# Replacing side chains in a nanobody against an acyl carrier protein

The starting design is a nanobody (VHH) modelled against an acyl carrier protein from Streptomyces. Every structure and outcome here is computed, and none has been measured.

Target: MDATNRDVVSKAIGQYISENFLDGSDVSELAPDTPLVEWGVLSSMNTSLLLAYIQSDLGVAVPPTHLTARNFADLDAITDLVHTLATEAA

Starting design: QVQLQESGGGLVQAGGSLRLSCAASGGTSRIRMMAWFRQAPGKAREFAAGIIVASGYTDYEDSVKGRFTISRDNAKNTMYLQMNSLKPEDTAVYYCAAGVRLRGRYLSEPSYYDYWGKGTQVTVSS

Numbering runs sequentially along each chain, without an antibody scheme. The binder's I52, Y57, L102 and L107 pack against the target's W39, and L102 also touches target L22. Binder R103 and R105 form salt bridges with target E29 and D33. Hydrogen bonds link binder R32 to the backbone of target L22 and D23, S55 to the backbone of W39, Y57 to E38, and the G104 backbone to T34.

All replacements are in the binder. Each design is made from, and compared with, the best so far, called the working design.

## 1. Positions 32, 52 and 105

What does R32→V/I52→D/R105→I do?

Prediction: The combination is strongly deleterious, and no reliable pose emerges. Valine and isoleucine cannot reproduce the arginines' polar bonds to target L22, D23 and D33, while aspartate puts a charge where I52 packs on target W39. Any of these could be responsible.

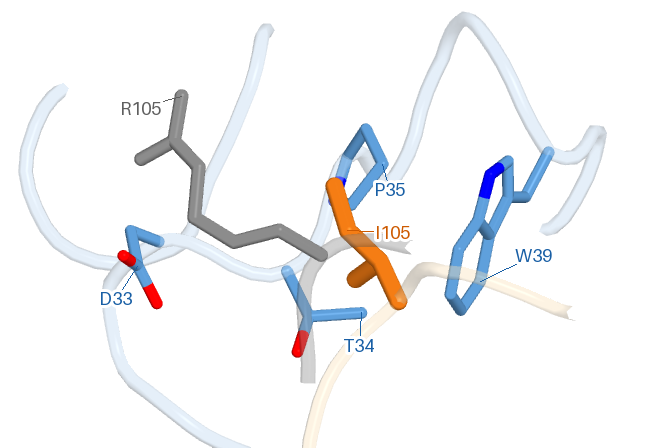
R105→I overlaid on the earlier pose near target D33, T34 and P35, with the old side chain gray, the new one orange and target residues blue. Dashes in these pictures mark polar contacts in a single prediction; the text counts only contacts that most of the models share.

## 2. Positions 103, 105 and 107

How does R103→G/R105→G/L107→Y fare?

Prediction: It is deleterious, with an uncertain binding pose. The glycines cannot form salt bridges to target E29 and D33, and tyrosine is bulkier than the leucine beside target W39. Their effects cannot be separated.

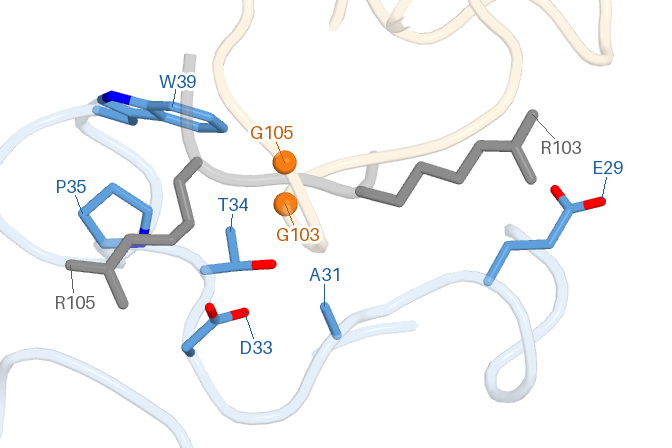
R103→G/R105→G near target E29, D33 and T34.

## 3. Positions 102 and 103

What follows from L102→E/R103→Q?

Prediction: A strongly deleterious result follows, and the binder cannot be placed reliably. Glutamate would bring charge against the target's hydrophobic L22 and W39, a likely mismatch. Glutamine also gives up the salt bridge to target E29.

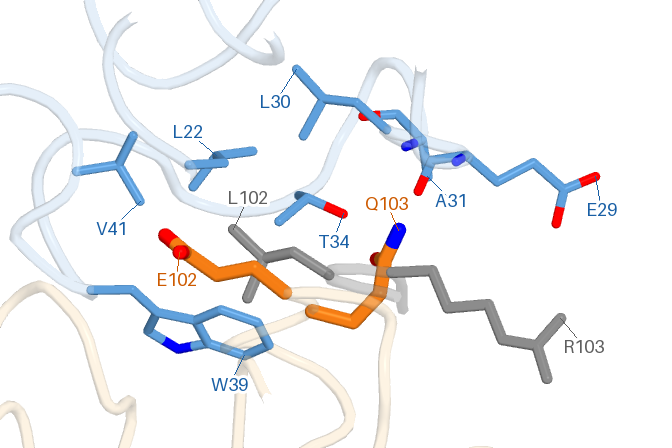
L102→E/R103→Q overlaid on the earlier pose near target L22, E29 and W39.

## 4. Positions 55 and 107

What is the effect of S55→T/L107→G?

Prediction: The pair is strongly deleterious and leaves the pose unresolved. Threonine retains the hydroxyl that serine offers the target's W39 backbone. Glycine removes a whole side chain from against W39, making it the likelier cause.

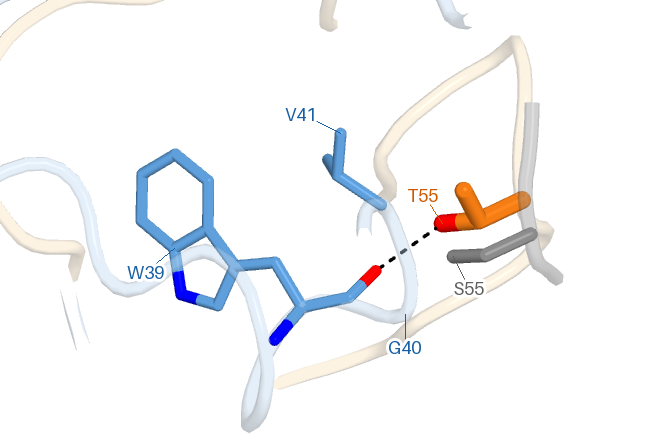
S55→T beside target W39, G40 and V41.

## 5. Positions 55 and 103

How does S55→T/R103→M compare?

Prediction: This design is neutral. T55 keeps the hydrogen bond to the target's W39 backbone and extends its packing from G40 to V41. M103 loses the E29 salt bridge and only grazes the target. That bridge appears dispensable, though a gain and a loss may cancel. Tolerance of T55 also points toward L107→G as the trouble in design 4.

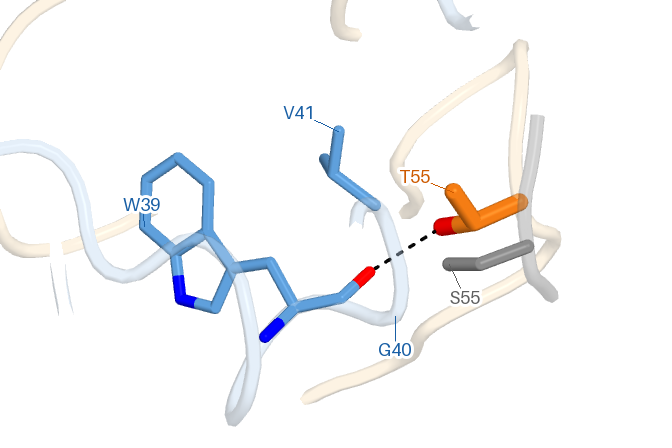
S55→T with target W39, G40 and V41.

## 6. Positions 55 and 57

What happens with S55→I/Y57→N?

Prediction: The effect is strongly deleterious, with no dependable pose. Isoleucine has no hydroxyl for the target's W39 backbone, and asparagine lacks the ring that lies on target E38 and W39. Either loss could matter.

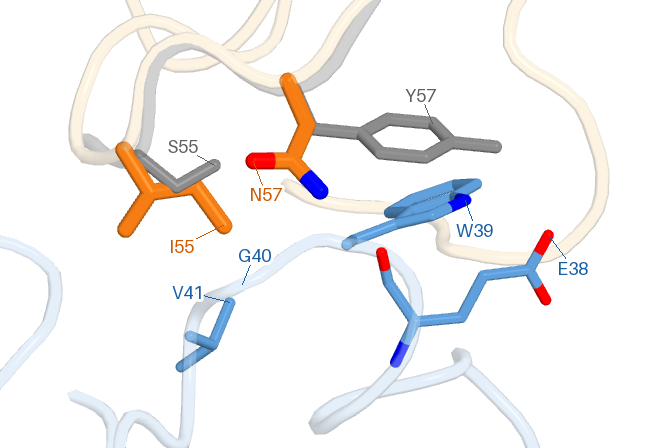
S55→I/Y57→N overlaid on the earlier pose near target E38, W39 and G40.

## 7. Positions 54 and 102

What does A54→I/L102→M do?

Prediction: It is beneficial and becomes the working design. I54, like the alanine, only brushes target F21. M102 keeps leucine's packing on target L22 and W39, while its backbone gains hydrogen bonds to T34 and the backbone of E29 and A31. Binder M33 now packs on W39 too. Flexible methionine may let CDR3 settle closer, but neither replacement is tested alone.

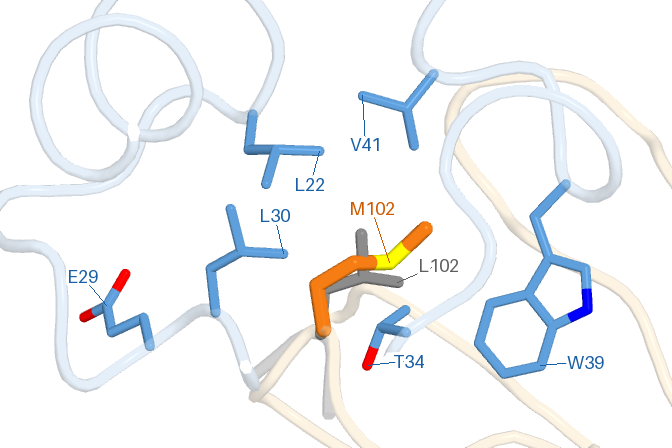
L102→M among target L22, E29, T34 and W39.

## 8. Positions 104 and 107

How does G104→I/L107→H fare?

Prediction: This pair is strongly deleterious, and its placement is uncertain. The G104 backbone bonds to target T34, where a branched side chain may not fit. Histidine also makes the contact with target W39 more polar.

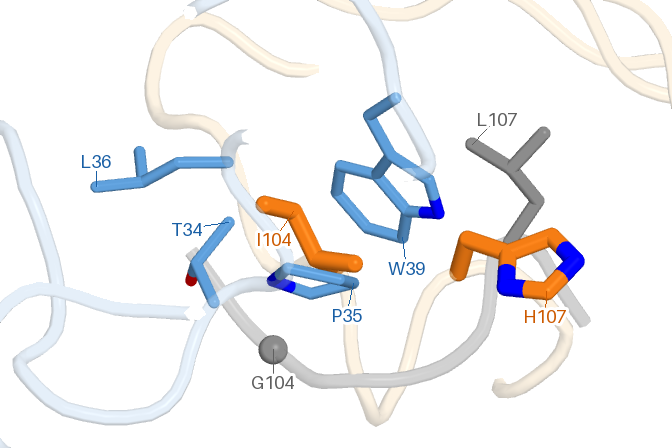
G104→I/L107→H overlaid on the earlier pose near target T34, P35 and W39.

## 9. Positions 57 and 107

What follows from Y57→E/L107→S?

Prediction: The outcome is strongly deleterious, without a trustworthy pose. Both replacements take hydrophobic surface away from target W39, and glutamate may also be repelled by target E38.

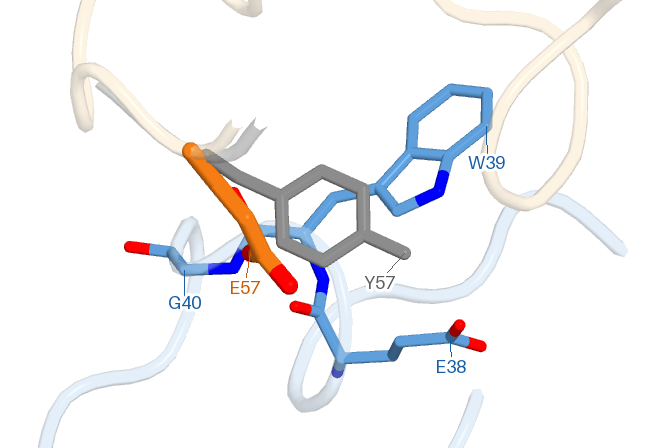
Y57→E overlaid on the earlier pose near target E38, W39 and G40.

## 10. Positions 57 and 102

What is the effect of Y57→F/M102→F?

Prediction: The pair is beneficial and is carried forward. F57 loses the hydrogen bond to target E38 but still packs on E38 and W39, suggesting that the ring matters more than the hydroxyl. F102 adds packing on target L30 and T34 to that on L22 and W39, though its backbone bond to T34 goes. Binder R32 and R105 gain packing on target L22 and P35, while S55 loses its packing on G40. Broader hydrophobic contact may explain the gain.

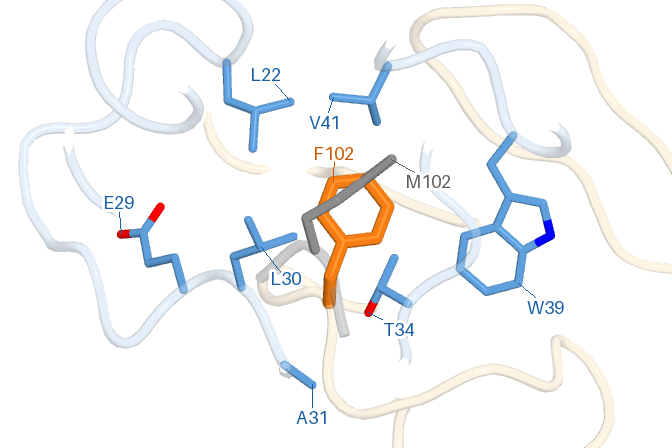
M102→F among target L22, L30, T34 and W39.

## 11. Positions 104 and 107

What happens with G104→P/L107→Y?

Prediction: The design is strongly deleterious and has no reliable pose. Proline restricts the backbone and removes its amide hydrogen, which could disrupt the bond to target T34. Tyrosine adds bulk where L107 now only lightly touches target W39.

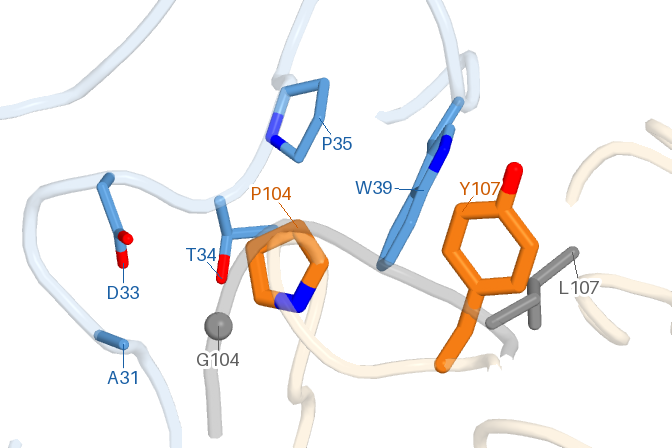
G104→P/L107→Y overlaid on the earlier pose near target T34, P35 and W39.

## 12. Positions 104 and 107

How does G104→L/L107→E compare?

Prediction: It proves strongly deleterious, with the pose in doubt. Leucine may crowd target T34, and glutamate brings charge toward target W39. Every replacement of G104 comes with one at 107, so a need for glycine remains an inference.

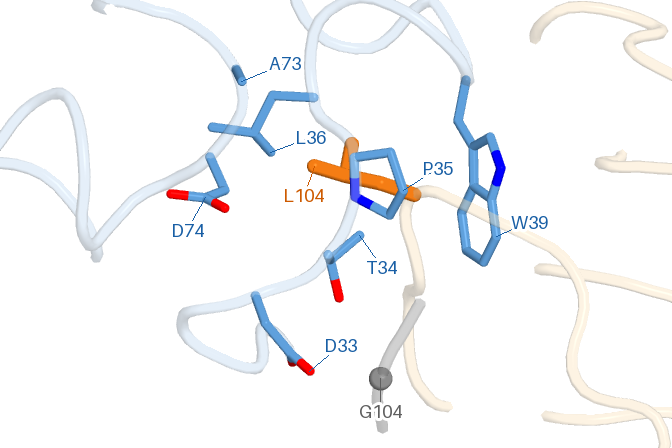
G104→L overlaid on the earlier pose near target D33, T34 and P35.

## 13. Positions 33, 55 and 103

What does M33→R/S55→T/R103→G do?

Prediction: The trio is beneficial and forms the new working design. R33 touches target W39 less than methionine does, while T55 keeps its hydrogen bond and packs on target G40 and V41. R103 by now only skims target A31, whereas the G103 backbone bonds to T34 and the E29 backbone. Glycine may let the loop lie closer, though the credit cannot be divided.

Elsewhere, binder I54 gains packing on target L22 and D23, and F102 on E29. Binder R32 leaves L22, and F102 loses its backbone bond to A31.

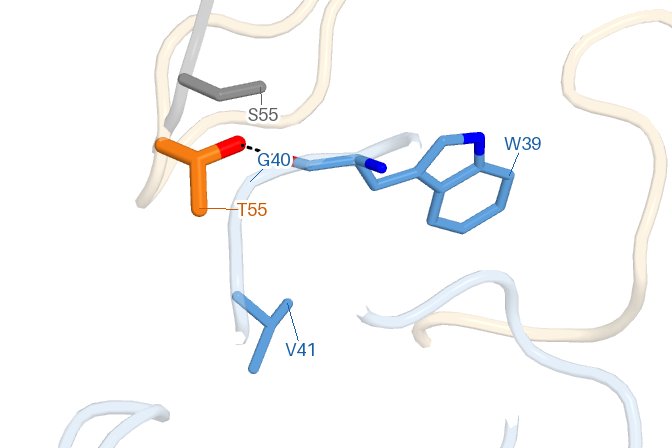
S55→T against target W39, G40 and V41.

## 14. Positions 57, 102 and 103

What follows from F57→Y/F102→L/G103→R?

Prediction: Restoring these starting residues is strongly deleterious. Y57 regains its hydrogen bond to target E38, and L102 packs on target L22, L30 and W39. R103 keeps the backbone bond to E29 but forms no salt bridge. Its bond to target T34 goes, although binder residues 102 and 104 gain bonds there, and R105 loses its backbone bond to target D33. These exchanges do not explain so large a drop.

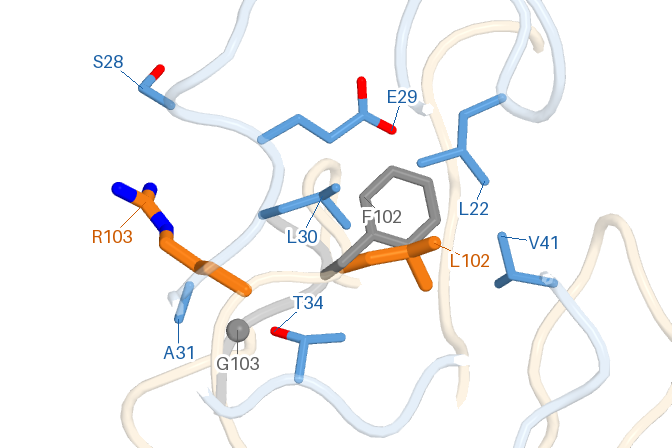
F102→L/G103→R near target L22, E29 and T34.

## 15. Positions 33 and 101

How does R33→N/R101→D fare?

Prediction: These replacements are strongly deleterious. N33 has no stable contact, where arginine grazes target W39. D101 still packs on target E29 but now sets acid against acid. Binder G103 and R105 lose their backbone bonds to target T34 and D33, and F102 shifts its packing from E29 to W39. Repulsion may be displacing the loop.

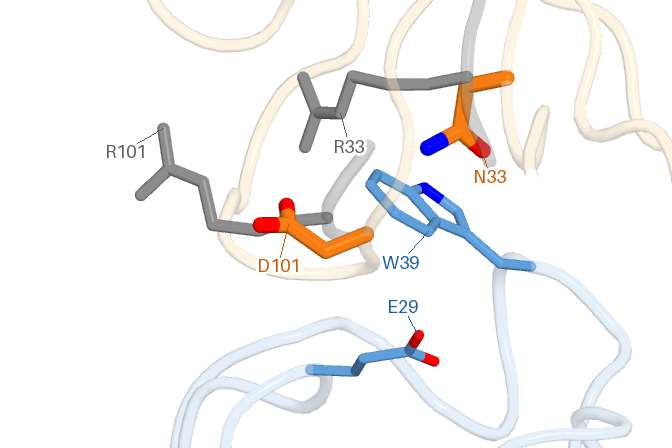
R33→N/R101→D with target E29 and W39.

## 16. Positions 32, 54 and 100

What is the effect of R32→P/I54→F/V100→S?

Prediction: Together they are strongly deleterious. P32 loses the salt bridge that R32 now makes with target E29. F54 packs on target L22 but no longer on D23, and S100, like valine, only brushes E29. The CDR3 backbone loses bonds to target E29, T34 and D33. These losses apparently outweigh the gains, which include a salt bridge from binder R30 to target D23.

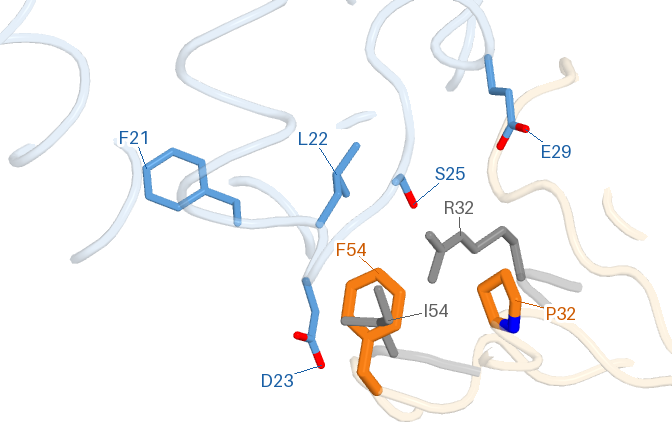
R32→P/I54→F near target L22, D23 and E29.

## 17. Positions 102 and 107

What happens with F102→M/L107→M?

Prediction: The result is neutral, so the working design stays. M102 keeps the target's L22 contact and E29 backbone bond, trading packing on E29 for T34 and W39. M107 packs on W39 as leucine does. Both positions appear to accept this flexible hydrophobic side chain.

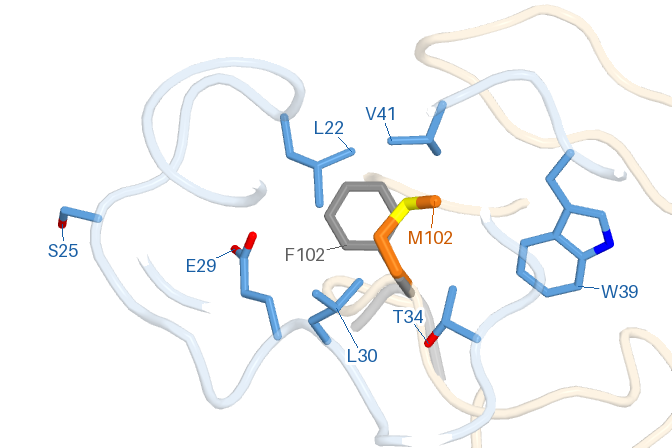
F102→M among target L22, E29, T34 and W39.

## What this target wants

The best design overall is design 13, which also carries replacements from designs 7 and 10: M33→R/A54→I/S55→T/Y57→F/L102→F/R103→G in all. It is predicted to be far better than the start, and its modelled interface is confident.

Final design: QVQLQESGGGLVQAGGSLRLSCAASGGTSRIRRMAWFRQAPGKAREFAAGIIVITGFTDYEDSVKGRFTISRDNAKNTMYLQMNSLKPEDTAVYYCAAGVRFGGRYLSEPSYYDYWGKGTQVTVSS

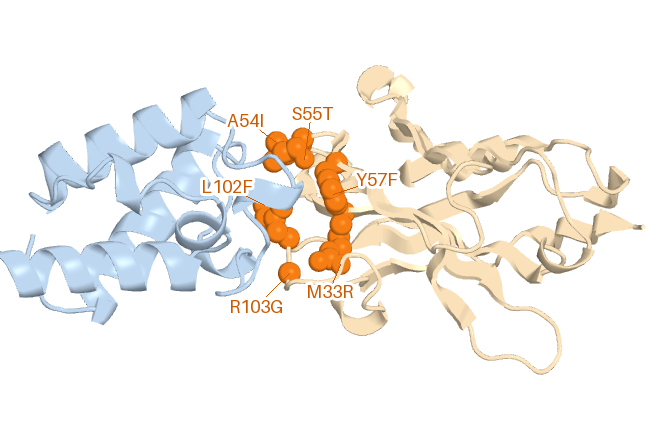
The final complex, with the target pale blue, the binder pale orange and side chains that differ from the start as orange spheres.

The predictions favor hydrophobic cover for the target's W39 and L22. On the binder, that means isoleucine at 52 and 54, an aromatic ring at 57, phenylalanine or methionine at 102, and leucine or methionine at 107. A small hydroxyl-bearing side chain at 55 suits the target's W39 backbone.

They also favor a CDR3 backbone that bonds to target E29, D33 and T34, with glycine at binder positions 103 and 104 and arginine retained at 105. Arginines at 32 and 101 complement the acidic E29, while the starting salt bridge from 103 appears unnecessary.

Designs fare poorly when they put acids near target E29, E38 or W39, strip hydrophobic side chains from around W39, or replace binder G104. Because replacements always come in groups, these preferences are firmer as a pattern than at any single position.